The binder covers a mostly helical surface of an Smr domain-containing protein from a Lachnospiraceae bacterium, where nonpolar side chains lie among charged and polar ones.

The target sequence is MEERIKLVLSETDVERMDFTVEDVVTVNVHGLSRSAMVRLLKNVACICRQSFTMRIIHGFNHGTILKDTVRTEGIFSRTYKIVPDQTNPGVTMLVFA

The starting design, a 63-residue minibinder, is MSEHERDLRAAVAAGDEEEILLVFAKFVKAGIEQQGLTPEDDGAVPRQVAAFERLLARVRRDQ

Backbone model:
Amino acid sequence: MEERIKLVLSETDVERMDFTVEDVVTVNVHGLSRSAMVRLLKNVACICRQSFTMRIIHGFNHGTILKDTVRTEGIFSRTYKIVPDQTNPGVTMLVFA
Amino acid sequence: MSEHERDLRAAVAAGDEEEILLVFAKFVKAGIEQQGLTPEDDGAVPRQVAAFERLLARVRRDQ
């Protein structure tokens, strides 16, 4: 996953990501507009063709637009589940089938 | 036949899923660049992914 994402996406976008956990792409979307976040996350989902988890760090203290957007069903064309983090309200997992 | 198509046919024939995924990423990157776009341009990545899916489907039918 990491190699393919780094080939296609910009260095700036890749700097938002962490690949230390197998089959998980962690993406920090703090500071992005709603539309920029959606485009970035859709691009990651398109590039990662296999089953994987996208772990999204979006925050919750200074508005909830990013959180609410990520937790809206139907944003992605692939089959996936929305799993809010049990202990960190600023984190959401998207589990792609 | 393009270099990407040749590489893809070889990977599919070998059943090499990791190589198919690598060819996929190279195909998408090259396609975006050939159009003078960046990954941040609207629809740039999804269009190349769709093009690759059509190529892969054709290659698999030919096998």

On the target, Leu7, Val8, Leu9, Cys46 and Ile47 supply nonpolar surface, accompanied by Arg4, Ser10, Asp13, Arg39, Asn43 and Arg49. The binder meets them with its second and third helices and the loop between. All structures and binding changes here are computed, and none is confirmed by measurement. Substitutions always refer to the binder.

The first mutant is V28L+V45K. Binder Val28 rests on target Val8, and binder Val45 on target Asn43 and Ile47. The predicted outcome, against the starting design, is a large loss. No reliable binding arrangement emerges. Lysine may bring a charge into nonpolar surroundings, though leucine could also crowd the site.

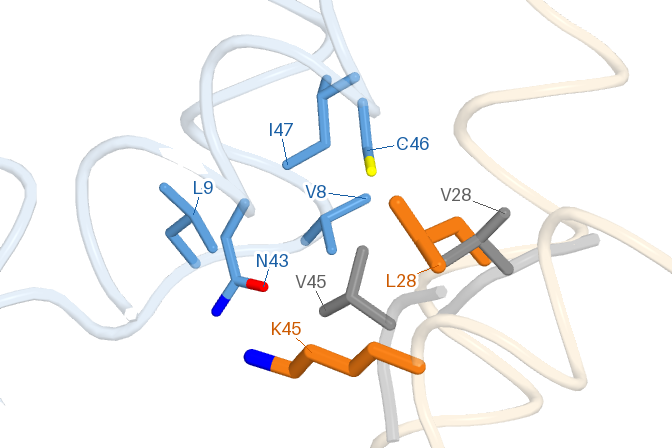
V45K and V28L, laid onto the earlier pose near target Val8, Asn43 and Ile47, with old side chains gray, new ones orange and target residues blue. Dashes in these pictures mark polar contacts in a single prediction; the text counts only contacts that most of the models share.

In I32V+E40Y, binder Ile32 grazes target Val8, while binder Glu40 hydrogen-bonds to target Ser10 and sits near the like-charged Asp13. Predicted affinity is lower. Tyrosine bonds to Asp13 instead of Ser10, valine makes no steady contact, and the second helix's packing rearranges. Removing a charge repulsion apparently does not offset these changes.

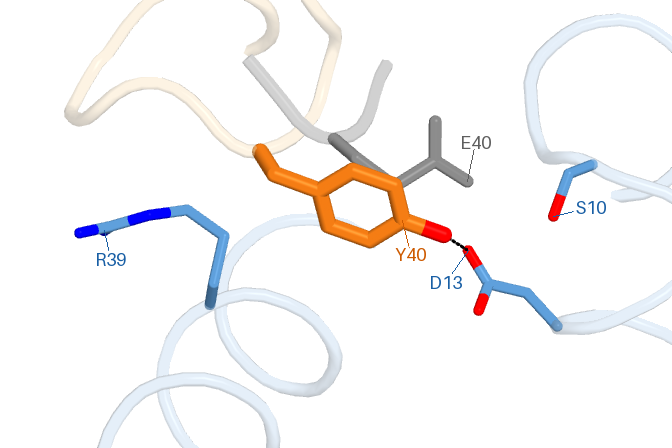
E40Y beside target Ser10, Asp13 and Arg39.

E19A+V49S replaces binder Glu19, which has no steady target contact, and binder Val49, which leans on target Cys46. In the model, it looks like a better binder, so both substitutions carry forward. Serine only brushes Cys46 and alanine stays clear of the target, but binder Glu18 gains a salt bridge to target Arg4. That bridge may explain the gain, though neither substitution can be credited alone.

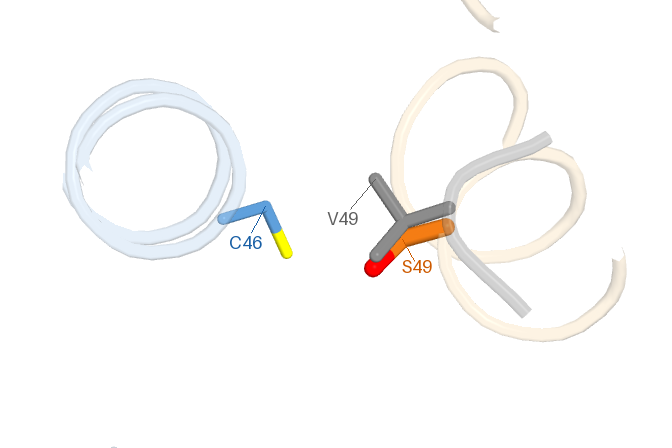
V49S beside target Cys46.

E40Q+E53Q neutralizes binder Glu40, by target Ser10, and binder Glu53, which forms a salt bridge with target Arg49. Predicted affinity is diminished relative to the best design so far. Gln40 hydrogen-bonds to both Ser10 and Asp13, while Gln53 hardly reaches Arg49. The missing salt bridge is the likelier cost.

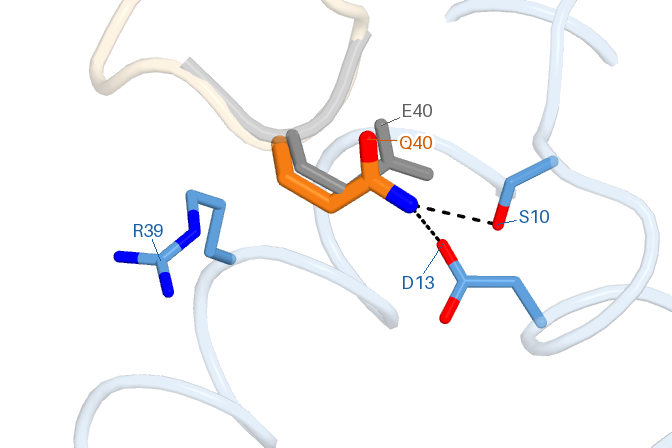
E40Q beside target Ser10, Asp13 and Arg39.

Consider A25M, where the binder's alanine sits against target Arg4. It is predicted to hurt binding badly. Methionine also reaches target Ile47, but binder Val28 leaves target Val8. A long side chain probably props the helix away from the surface.

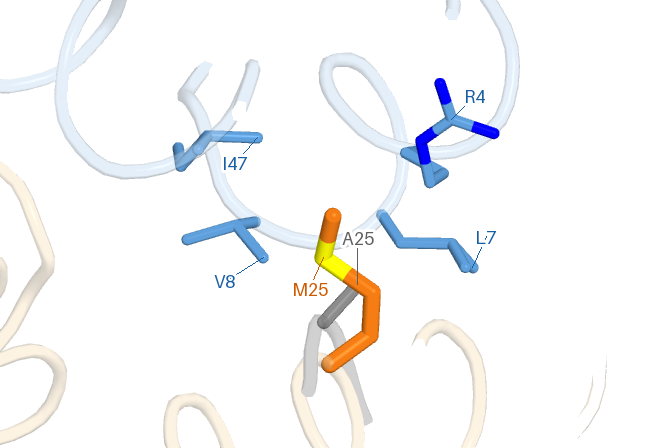
A25M among target Arg4, Leu7, Val8 and Ile47.

V45H+F52Y alters binder Val45, now against target Asn43 and Cys46, and binder Phe52, against target Arg49. The computed result is a large loss. The model finds no dependable pose, so contacts cannot explain it, although both substitutions add polarity where nonpolar groups had been packing.

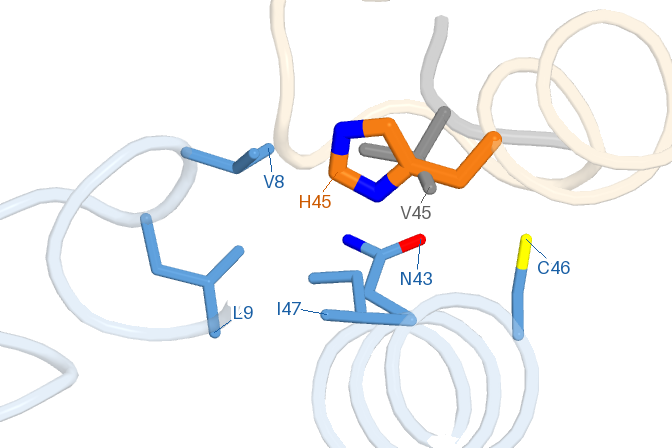
V45H near target Val8, Asn43, Cys46 and Ile47.

In P46G+L56V, binder Pro46 lightly touches target Asn43 and Cys46, and binder Leu56 skims target Arg49. The predicted outcome is a wash, and the mutant is not kept. Neither new residue holds a steady contact, suggesting that those light touches contribute little.

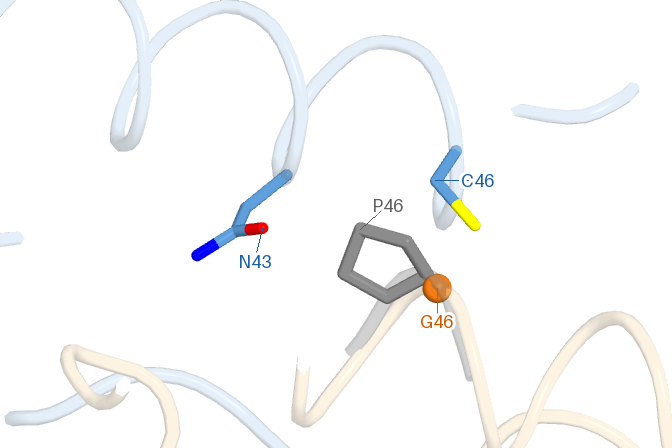
P46G near target Asn43 and Cys46.

V45I+P46I changes binder Val45 and Pro46, both beside target Asn43 and Cys46. Predicted affinity is similar, and the best design so far stands. Ile45 extends to target Val8 and Ile47, and the binder's Ile46 meets target Lys42, but binder Val28 loses Val8. The gains and losses may cancel.

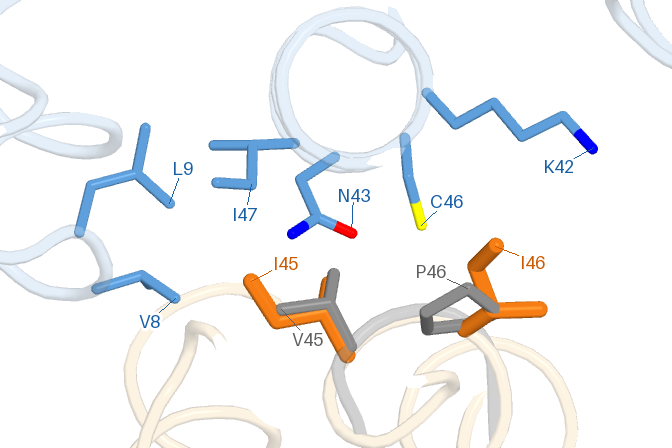
V45I and P46I near target Val8, Lys42, Asn43, Cys46 and Ile47.

L22V+F52Y replaces binder Leu22, which grazes target Glu3, Arg4 and Leu7, and binder Phe52, on target Arg49. It looks like a worse binder in the model. Valine grazes only Arg4, tyrosine still lies on Arg49, and binder Val28 slips off target Val8. These modest changes leave the cause unclear.

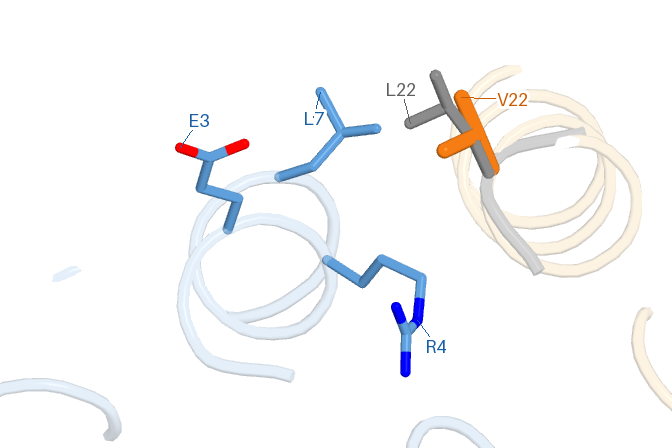
L22V near target Glu3, Arg4 and Leu7.

E40I+E53R removes binder Glu40, the partner of target Ser10, and binder Glu53, the partner of target Arg49. Predicted affinity is greatly diminished, and the binder has no credible placement. Isoleucine's side chain cannot hydrogen-bond, and an arginine facing Arg49 would be expected to turn attraction into repulsion.

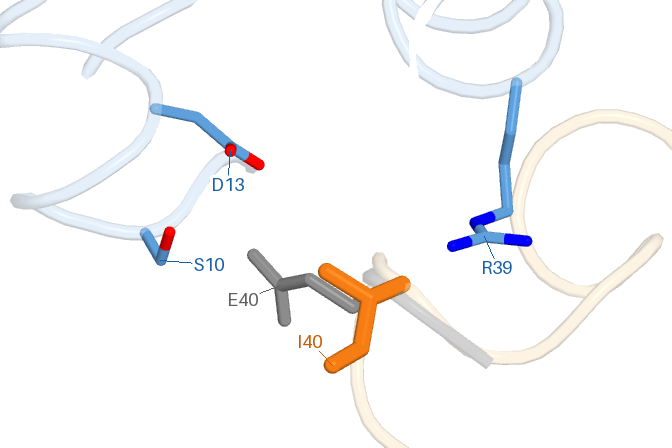
E40I near target Ser10, Asp13 and Arg39.

Take E40F, which changes only the binder glutamate bonded to target Ser10. It is predicted to hurt binding severely. Phenylalanine lies against target Asp13 and keeps the backbone hydrogen bond involving target Arg39, but the Ser10 bond disappears. A large nonpolar ring seems poorly suited to this polar patch.

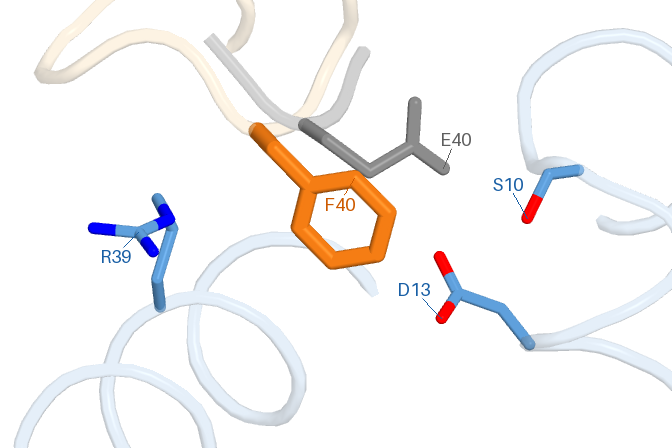
E40F beside target Ser10, Asp13 and Arg39.

A25V modestly enlarges the binder alanine resting on target Arg4. The computed result is a large loss. Valine adds contacts with target Leu7 and Val8, yet binder Val28 loses Val8. As with methionine, the extra contacts probably reflect crowding.

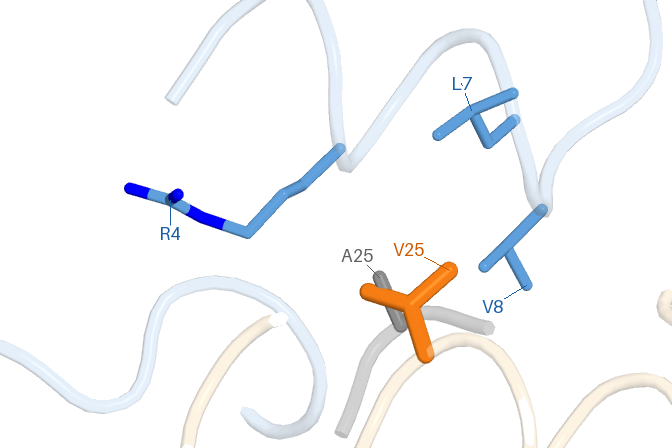
A25V among target Arg4, Leu7 and Val8.

In K29F+V45I, binder Lys29 hydrogen-bonds to the backbone of target Leu7, and binder Val45 rests on target Asn43 and Cys46. The predicted outcome is a loss. Phenylalanine settles on target Val8, isoleucine meets Asn43 and Ile47, and the binder shifts, breaking the bridge from its Glu18 to target Arg4. Since Ile45 was tolerated earlier, Phe29 is the likelier cause.

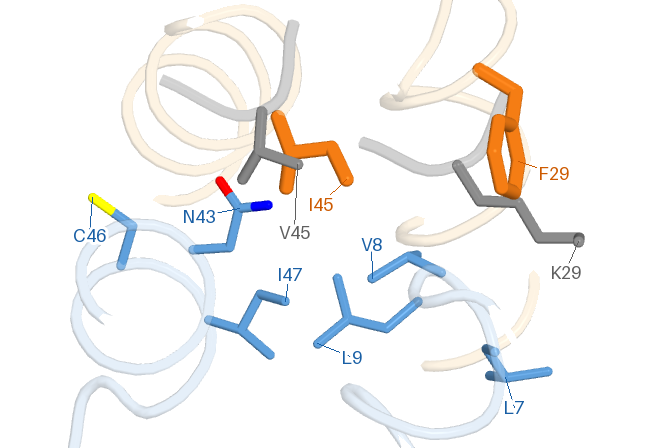
V45I and K29F near target Leu7, Val8, Asn43 and Ile47.

L21D+F24W replaces binder Leu21, against target Arg4 and Arg49, and binder Phe24, against target Cys46, Ile47 and Arg49. Predicted affinity is far lower, with no trustworthy pose. Aspartate might seem attractive between arginines, but it gives up leucine's nonpolar packing, and tryptophan may simply be too large.

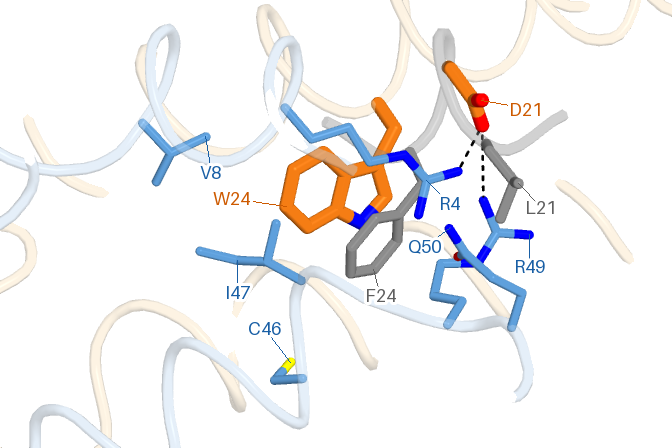
F24W and L21D near target Arg4, Cys46, Ile47 and Arg49.

F24M+A25L changes binder Phe24, on target Cys46, Ile47 and Arg49, and binder Ala25, on target Arg4. It looks like a much worse binder in the model. Methionine keeps Ile47 and Arg49, while leucine spreads onto target Val8 and Ile47 as binder Val28 loses Val8. Given the single substitutions at 25, bulk there is the main suspect.

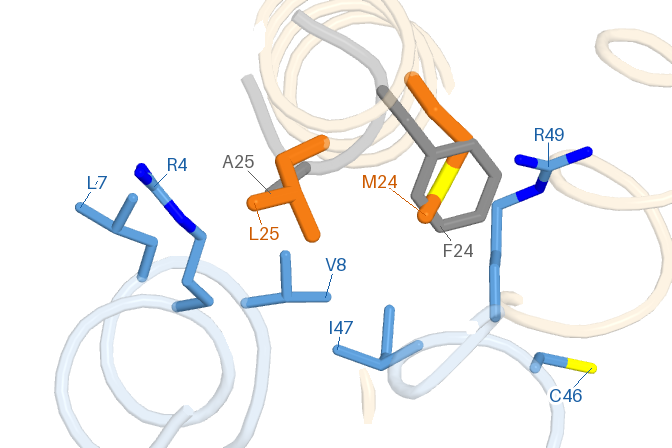
F24M and A25L near target Arg4, Val8, Ile47 and Arg49.

In V45I+E53D, binder Val45 touches target Asn43 and Cys46, and binder Glu53 pairs with target Arg49. Predicted affinity is improved, and both substitutions carry forward. Isoleucine adds target Val8 and Ile47, aspartate preserves the salt bridge, and binder Leu21 gains target Gln50. Fuller packing with the charge pair intact is a plausible reason, though the two effects cannot be separated.

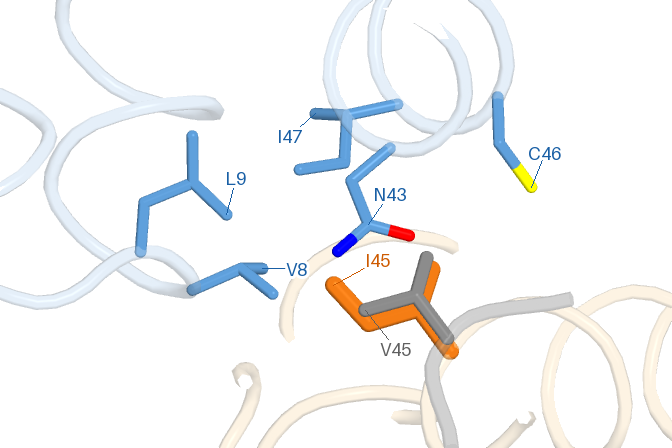
V45I among target Val8, Asn43, Cys46 and Ile47.

Now consider F24L, at the binder ring lying on target Cys46, Ile47 and Arg49. It is predicted to help binding, and it joins the best design so far. Leucine keeps only Arg49, and some neighboring packing is lost, but binder Ser49 now rests on target Cys46 and hydrogen-bonds to target Arg49. The smaller side chain may let the third helix seat more closely.

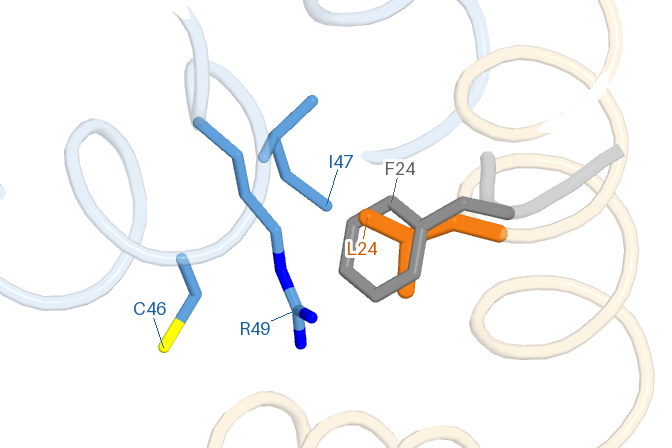
F24L beside target Cys46, Ile47 and Arg49.

K26R replaces a binder lysine that skims target Leu7. The computed result is parity with the best design so far, which stays. Arginine skims Leu7 too, as might be expected of a conservative exchange at the rim.

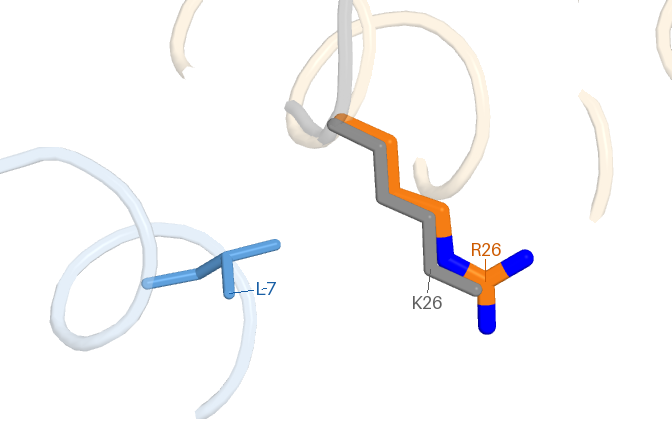
K26R near target Leu7.

In L24V+E40N, binder Leu24 rests on target Arg49, and binder Glu40 touches target Ser10 and Arg39. The predicted outcome is a wash, so neither substitution is kept. Valine maintains the Arg49 contact and asparagine the Ser10 hydrogen bond, suggesting that position 40 needs a suitable polar group more than a charge.

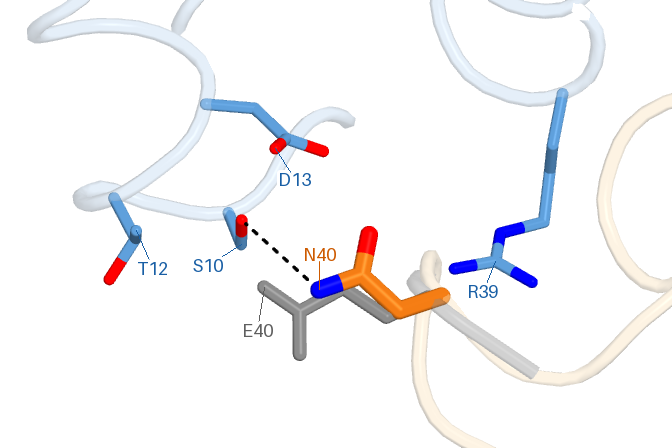
E40N beside target Ser10, Asp13 and Arg39.

The best design overall carries E19A+F24L+V45I+V49S+E53D. It is predicted to bind far better than the start, with a confidently modelled interface.

Its sequence is MSEHERDLRAAVAAGDEEAILLVLAKFVKAGIEQQGLTPEDDGAIPRQSAAFDRLLARVRRDQ

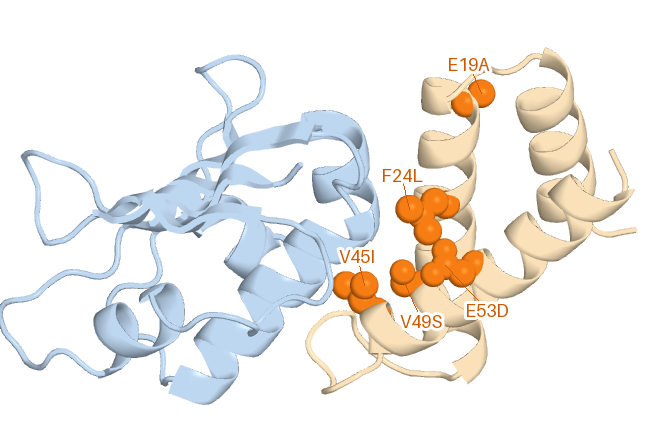
The final complex, with the target pale blue, the binder pale orange and side chains that differ from the start as orange spheres.

The predictions favor a binder that surrounds target Arg49 with nonpolar Leu21, a moderately sized aliphatic residue at 24, a small polar serine at 49 and an acid at 53. Target Arg4 is served by binder Glu18, Leu21 and a small Ala25. Binder Ile45 covers target Val8, Asn43 and Cys46, while the binder's loop places Pro39 on target Leu9 and a hydrogen-bonding side chain at 40 beside target Ser10.

The clearest things to avoid, by these predictions, are enlarging binder position 25 and putting a nonpolar ring at 40. Paired substitutions also caution against charged or polar residues at 21 and 45, an aromatic at 29, and losing the negative charge at 53. On this surface, the predictions favor side chains that fit the available space over those that merely touch more of the target.